# Designing a nanobody against ribosome-binding factor A

The target is ribosome-binding factor A from Clostridia, a protein that helps the small ribosomal subunit mature. Its binding site spans a strand, nearby loops and flanking helices.

Target sequence: MERIERISEEIKREISDIIQNELKDPRLSKLISITEVNVTKDLRYAKVYVSVMGSEEEKANSLEGLKSAAGFIRREIGRRVQLRYTPEIHFELDNSIERGAYITKLINETSAQNKGSKDPEDT

Starting nanobody: QVQLQESGGGLVQAGGSLRLSCVASGRISSDDIMVWFRQAPGKERKFVAAIRKEHTGYAESVKGRFTISRDNAKNTVHLQMNSLKPEDTAVYYCHSFNIFGTGHYWGKGTQVTVSS

Computed backbone of the complex, before any changes:
Amino acid sequence: MERIERISEEIKREISDIIQNELKDPRLSKLISITEVNVTKDLRYAKVYVSVMGSEEEKANSLEGLKSAAGFIRREIGRRVQLRYTPEIHFELDNSIERGAYITKLINETSAQNKGSKDPEDT
Amino acid sequence: QVQLQESGGGLVQAGGSLRLSCVASGRISSDDIMVWFRQAPGKERKFVAAIRKEHTGYAESVKGRFTISRDNAKNTVHLQMNSLKPEDTAVYYCHSFNIFGTGHYWGKGTQVTVSS
């Protein structure tokens, strides 16, 4: 596993734990999950994609709460992951679970050329 | 690993009620997110309701009419659907994943048809 990928996976685990156990902001939905973490090779930035199962208002409130906590989260990451330089944390909403059904459909359409398909959009 | 099976769909008149169930075979943690989606013909699959432990979330179009609940002892999630409308007509799918956004499992769906 490449160093950056290992760091990204470790940050993903730690941010998930911080959101679950350390943040008390009432704007944060309990139905948040981290779908992806992308860390730049120079370790300056970590883009964190979050999924929120809820209304558009609940998604917006959760994103606002996470952005408000970004400094705290960055400090906790620095303590937990032991990096020489802790990336700045940037949160974005990710509808990939809805689009995960889309991505799964896209993958299944590719595979359907070799076997039967369960996707209703196959021709 | 995990298989999800929905039941409880059917035909109901507008204003009526239905109760959907989703039974999981295999290990599902109470900390996993369980979700109901629905897909009307020719439309995208859309979020309806989700539950993790005691926490719930709803799409705006179903708030106050639908209630999601979970029986961890029976590995079952329910969707109580009241005050049904023709626009609720869809195939309803049960879905699970963990808080890391992985371990995705889908059921085969159950048809709900609401006649006017």
């Amino acid at each position: 596993m490449e160093r950056i990928e290992r760091i990204s996976e470790e940050i993903k685990r730690e941010i998930s734990d911080i959101i679950q156990n350390e943040l008390k902001d009432p704007r944060l939905s309990k139905l948040i999950s981290i779908t992806e973490v992308n860390v730049t090779k120079d370790l300056r930035y970590a883009k964190v994609y979050v999924s929120v199962m809820g209304s558009e208002e609940e998604k917006a409130n959760s994103l606002e709460g996470l952005k408000s906590a970004a400094g705290f989260i960055r400090r906790e990451i620095g303590r937990r992951v032991q990096l020489r330089y802790t990336p700045e944390i940037h949160f974005e909403l990710d509808n990939s679970i809805e689009r995960g059904a889309y991505i799964t459909k896209l993958i299944n359409e590719t595979s359907a050329q070799n076997k039967g398909s369960k996707d209703p959009e196959d021709t | 690993q995990v298989q999800l099976q929905e039941s409880g769909g059917g035909l109901v008149q507008a204003g009526g009620s239905l109760r959907l169930s989703c039974v999981a075979s295999g290990r599902i943690s109470s900390d996993d997110i369980m979700v109901w989606f629905r897909q009307a013909p020719g439309k995208e699959r859309k979020f309806v309701a989700a539950i993790r432990k005691e926490h719930t979330g709803y799409a705006e179009s179903v708030k106050g009419r639908f209630t999601i609940s979970r029986d961890n002892a029976k590995n079952t999630v329910h969707l109580q659907m009241n005050s049904l409308k023709p626009e609720d007509t869809a195939v309803y799918y049960c879905h699970s994943f963990n808080i890391f956004g992985t371990g995705h499992y889908w059921g085969k769906g159950t048809q709900v048809t609401v006649s006017s």

All structures and outcomes here come from computation rather than measurement. Numbering is sequential along each chain, and residues belong to the nanobody unless marked as the target's. Each variant is built on and compared with the baseline, the best design so far.

## The CDR2 and CDR3 loops

Problem: Would one anticipate a drop in predicted binding from R52->Y?

Solution: Yes, far weaker binding is predicted. In CDR2, R52 hydrogen-bonds to the backbone of target K30, whereas the tyrosine variant cannot be placed reliably. A rigid ring probably lacks arginine's flexible reach.

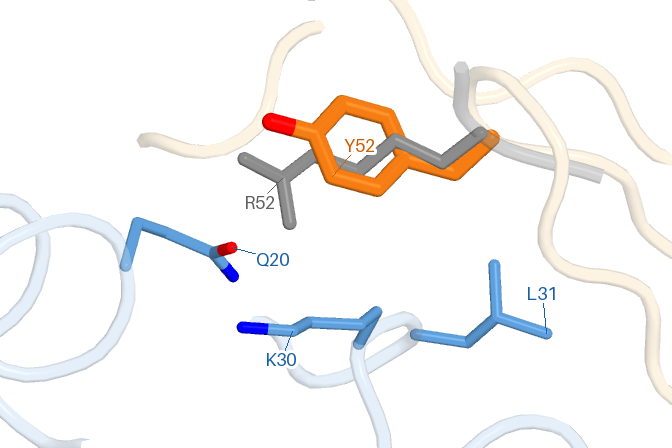
R52->Y near target Q20, K30 and L31, with the old side chain gray, the new orange and target residues blue. The close-ups each come from a single predicted structure, whose polar contacts are dashed; a bond that most other predictions lack is treated as absent in the text.

Problem: True or false: T56->M/F100->W is predicted to bind less tightly than the baseline.

Solution: False; predicted binding is roughly equal, and the baseline stays. Either residue at CDR2 position 56 only grazes target L31. In CDR3, F100 rests against target R13 and S16 and hydrogen-bonds through its backbone to target K12; tryptophan keeps only the serine contact. New packing of R45 on target A101 and H95 on target I97 may compensate.

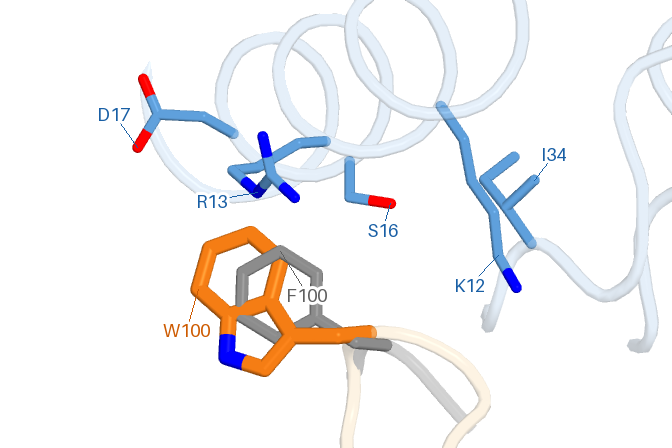
F100->W near target K12, R13 and S16.

Problem: What does G57->Y/F100->Y do to computed affinity?

Solution: It sharply reduces predicted affinity. G57 in CDR2 lies close to target L31, M53 and E58, and the variant has no dependable pose. Crowding there is plausible, though neither change is tested alone.

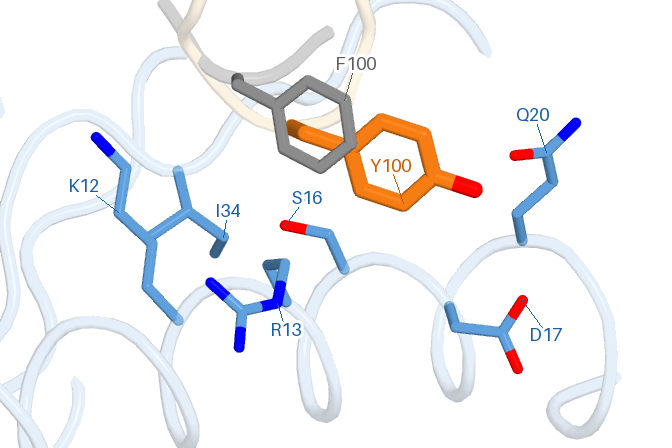
F100->Y near target R13, S16 and D17.

Problem: Does G57->S reduce modelled affinity?

Solution: No, predicted affinity increases, making this the baseline. The pose shifts, and serine hydrogen-bonds to target E58, which glycine only brushes. A small hydroxyl-bearing side chain seems well suited to this carboxylate.

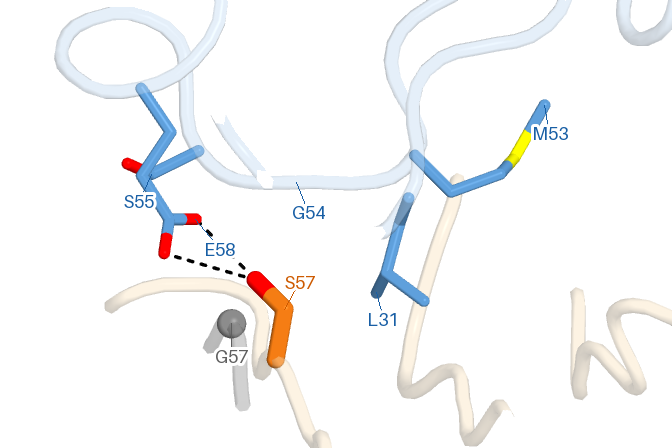
G57->S near target L31, M53 and E58.

Problem: Say whether F97->L/F100->Y raises computed binding.

Solution: It does in the prediction, and both CDR3 changes carry forward. Leucine keeps phenylalanine's contacts with target S33 and M53 but releases target I97, which W106 picks up. Y100 retains target S16 and adds target D17, a plausible neighbor for its more polar ring. The backbone bond to target K12 passes from position 100 to G101, I33 gains target M53, and I99 loses its backbone bond to target S33. Neither change can take sole credit.

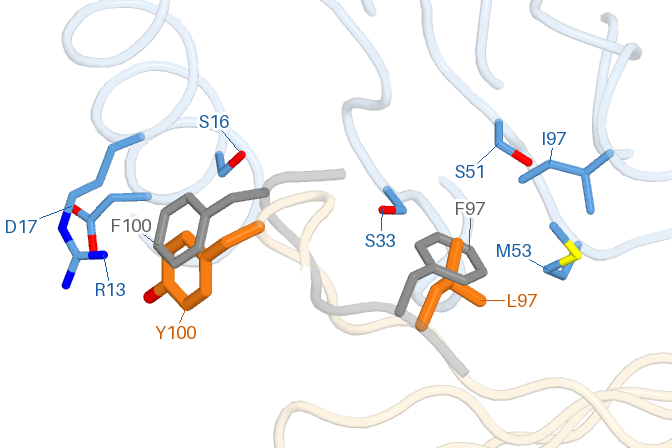
F97->L/F100->Y near target S16, D17, S33 and M53.

Problem: Should I expect S57->L to boost binding?

Solution: No, expect a steep decline. Leucine cannot supply serine's hydrogen bond to target E58 and may be too bulky; no convincing complex emerges.

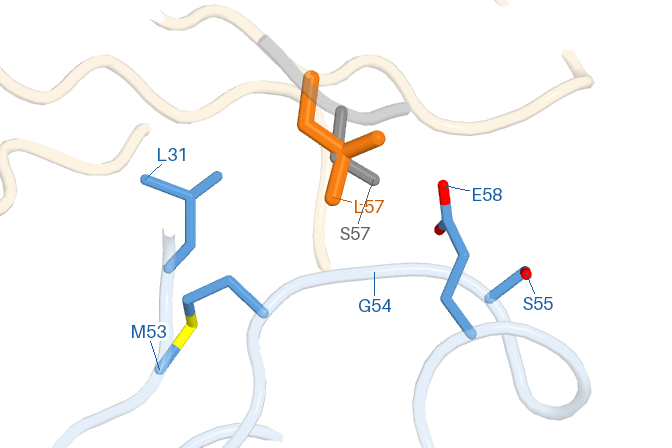
S57->L near target L31, M53 and E58.

## Around target E58 and I97

Problem: Is S57->T/H95->M predicted to bind less well?

Solution: Yes, weaker binding is predicted. Threonine preserves the bond to target E58 and adds packing against target L31 and G54. At the base of CDR3, methionine settles against target I97, which histidine only skims. These added contacts do not explain the decline.

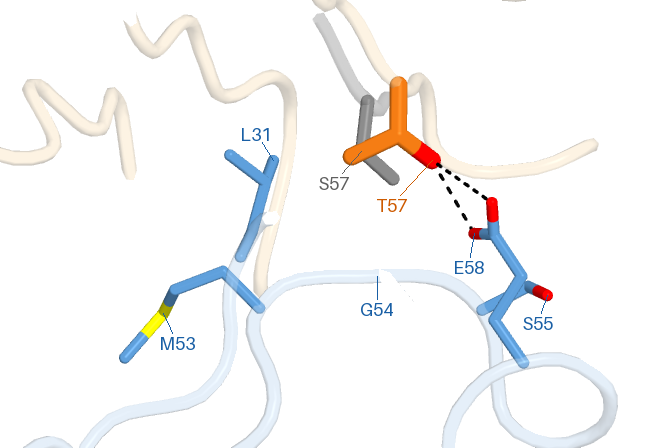
S57->T near target L31, G54 and E58.

Problem: True or false: H95->V/Y105->L is expected to loosen binding.

Solution: True, modelled binding is much weaker. Valine loses histidine's light touch on target I97, and L97 comes away from target S33. Neither residue at CDR3 position 105 makes lasting target contact, so the effect may run through loop shape.

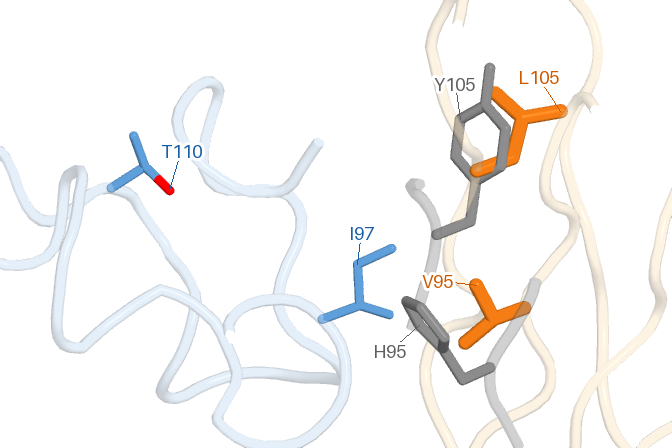
H95->V/Y105->L with target I97 and T110.

Problem: A basic question: what does S57->W/G101->Y do to predicted affinity?

Solution: It greatly reduces computed affinity. In the baseline, S57 bonds to target E58 and the G101 backbone to target K12 and S33. The variant has no trustworthy pose, perhaps because one or both rings lack room.

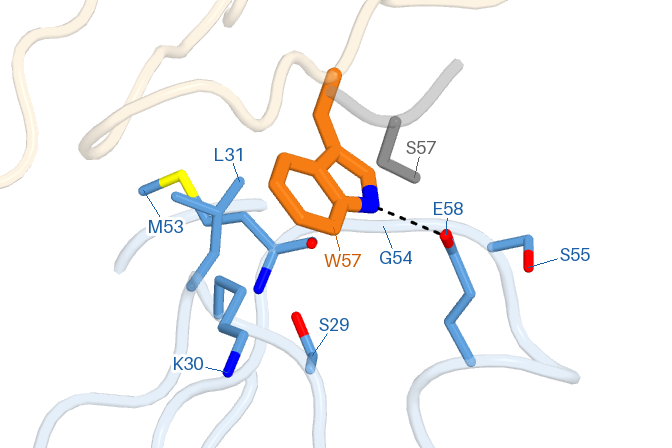
S57->W near target L31, M53 and E58.

## Along the target strand and its neighbors

Problem: Does N98->Q/Y100->S reduce computed affinity?

Solution: Yes, predicted affinity falls steeply. CDR3 position 98 keeps its backbone bond to target S33, but serine loses tyrosine's packing against target S16 and D17. I33 and L97 also release target M53. New backbone bonds from I99 to target S33 and I34 apparently cannot repay the lost packing.

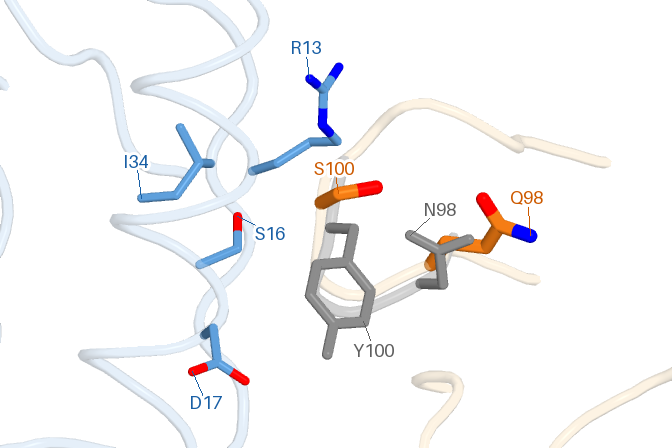
N98->Q/Y100->S near target S16, D17 and I34.

Problem: Say whether G101->T raises modelled binding.

Solution: It doesn't; it lowers predicted binding. The pose shifts, and glycine's backbone bonds to target K12 and S33 disappear. T102 bonds to target K12 instead, but F37, L97 and N98 lose target I97, M53 and S33, respectively. Glycine may permit a loop shape that branched threonine resists.

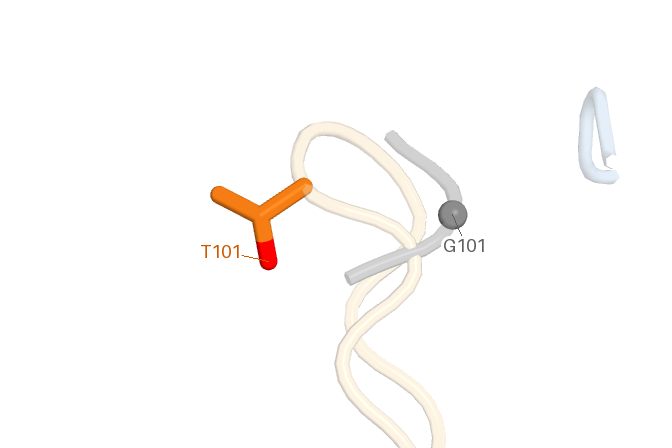
G101->T, with the old binder laid onto the new pose and no target residue near enough to draw.

Problem: Should I expect H95->V/Y105->H to boost binding?

Solution: No, expect a decline. Again valine loses the glancing contact with target I97, L97 leaves target S33, and position 105 has no stable target partner. The shared H95->V is suspect but never isolated, and the contacts do not explain why H105 fares less badly than L105.

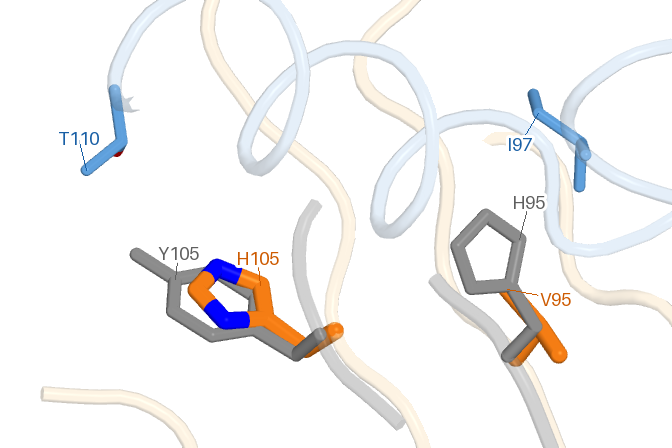
H95->V/Y105->H with target I97 and T110.

Problem: Would one anticipate a fall in computed affinity from L97->E?

Solution: Yes, weaker binding is predicted. Glutamate trades leucine's packing against target S33 and M53 for a hydrogen bond to that serine, while N98 loses its own bond there. A charge is probably costly to bury beside methionine.

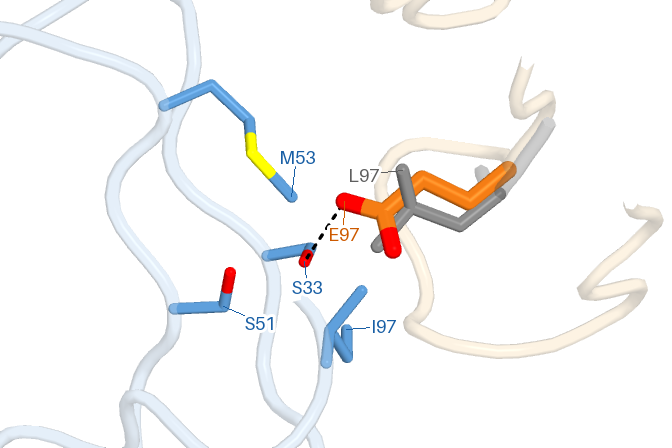
L97->E near target S33, M53 and I97.

Problem: True or false: R52->M/S57->Y is expected to bind less tightly.

Solution: True, it is predicted to bind far less tightly. Baseline R52 bonds to target Q20 and the backbone of target K30, and S57 to target E58. The variant's placement is uncertain. Methionine cannot donate arginine's hydrogen bonds, and tyrosine may crowd position 57.

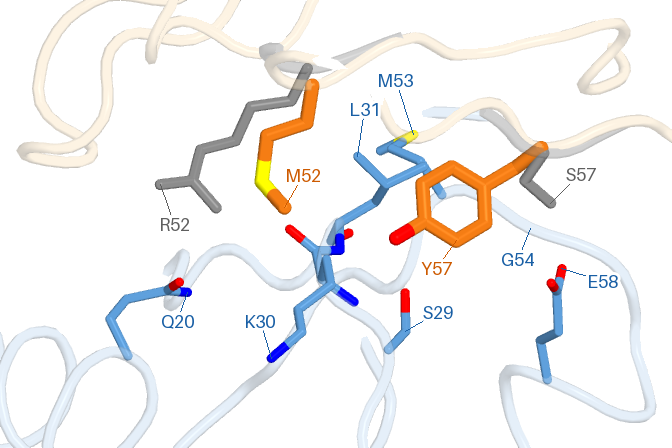
R52->M/S57->Y laid onto the earlier design's pose, near target Q20, K30 and E58.

Problem: What does Y58->A/Y100->Q do to predicted affinity?

Solution: It reduces modelled affinity. Alanine removes a faint CDR2 contact with target S55, while glutamine gives up tyrosine's packing against target S16 and D17. I99 gains a backbone bond to target S33, but G101 loses one to target K12. As with serine at 100, the missing ring may matter.

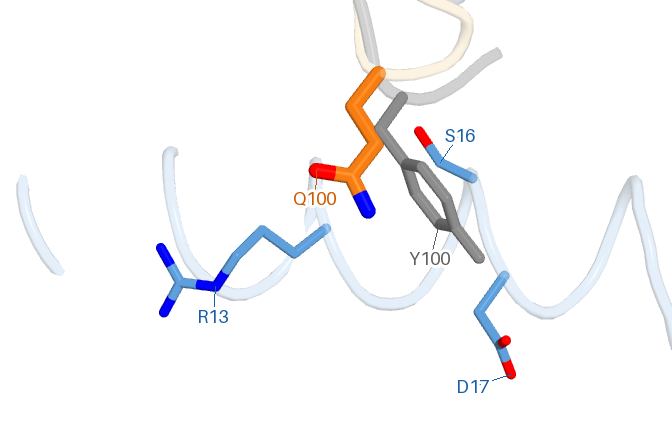
Y100->Q near target R13, S16 and D17.

Problem: Does I99->V/T102->G reduce computed affinity?

Solution: No, predicted affinity increases, and both CDR3 changes join the baseline. Valine rests against target Q20 as isoleucine does, and neither residue at 102 holds a target contact. The contacts leave the gain unexplained, though smaller residues might ease loop strain.

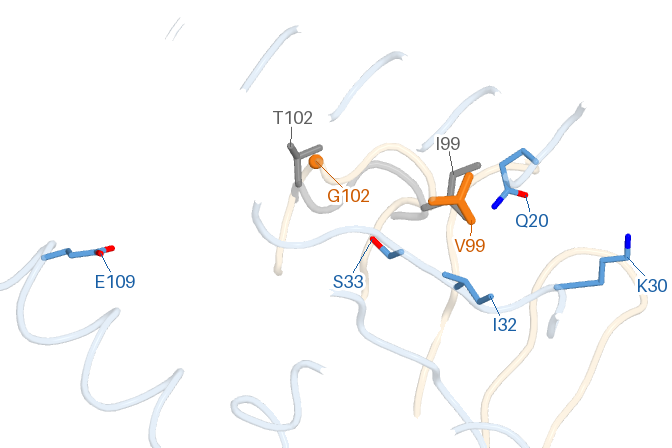
I99->V/T102->G near target Q20, I32 and S33.

Problem: Say whether V35->A/V99->F raises predicted binding.

Solution: It doesn't; computed binding drops sharply. Phenylalanine keeps target Q20 and adds a backbone bond to target S33, but alanine in CDR1 hardly reaches target M53, which valine packs against. Framework residues F37, E44 and R45 also lose contacts with target I97, R99 and E98, respectively. Either a cavity at 35 or bulk at 99 could be responsible.

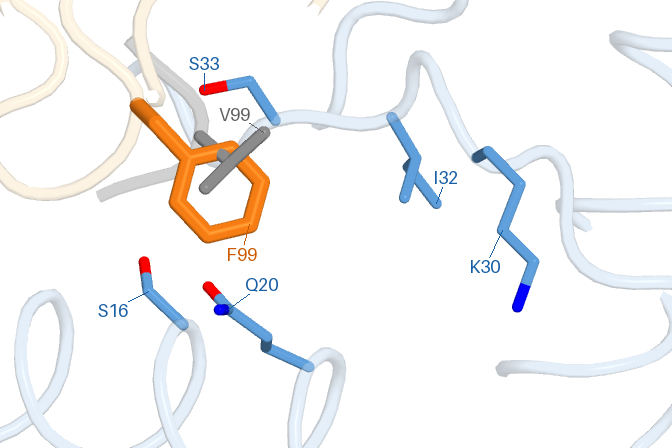
V99->F near target S16, Q20 and S33.

## The whole interface

The best design carries G57->S/F97->L/I99->V/F100->Y/T102->G and is predicted to bind far better than the start.

Final sequence: QVQLQESGGGLVQAGGSLRLSCVASGRISSDDIMVWFRQAPGKERKFVAAIRKEHTSYAESVKGRFTISRDNAKNTVHLQMNSLKPEDTAVYYCHSLNVYGGGHYWGKGTQVTVSS

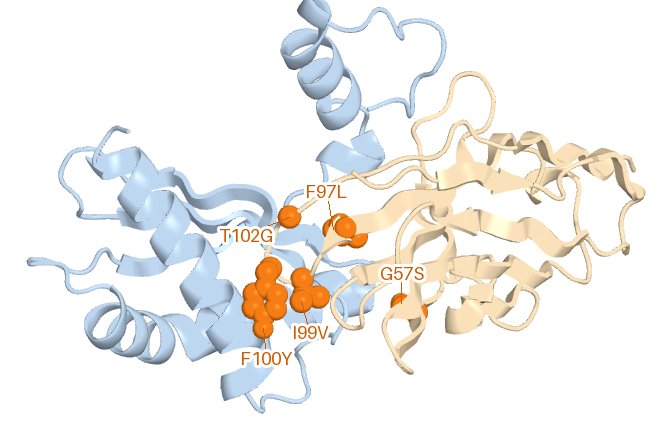
The final complex, with the target pale blue, the binder pale orange and changed side chains as orange spheres.

The predictions favor a nonpolar cradle for target M53, built from I33, V35, F37, F47, A50 and L97. Beside it, F37, H104 and W106 cover the helix bearing target I97 and Y102, while E44 forms a salt bridge with target R99.

In CDR2, they favor hydrogen-bond donors: long arginine at 52 for target Q20 and K30, and small serine at 57 for target E58. In CDR3, they favor a ring at 100 against target S16 and D17, glycine at 101 for backbone bonding, and the compact pairing of V99 with G102.

They argue against bulk at 57, a negative charge at 97 and replacing R52 or G101. Less certainly, because those changes come in pairs, they also discourage shrinking V35 or replacing H95 or Y105.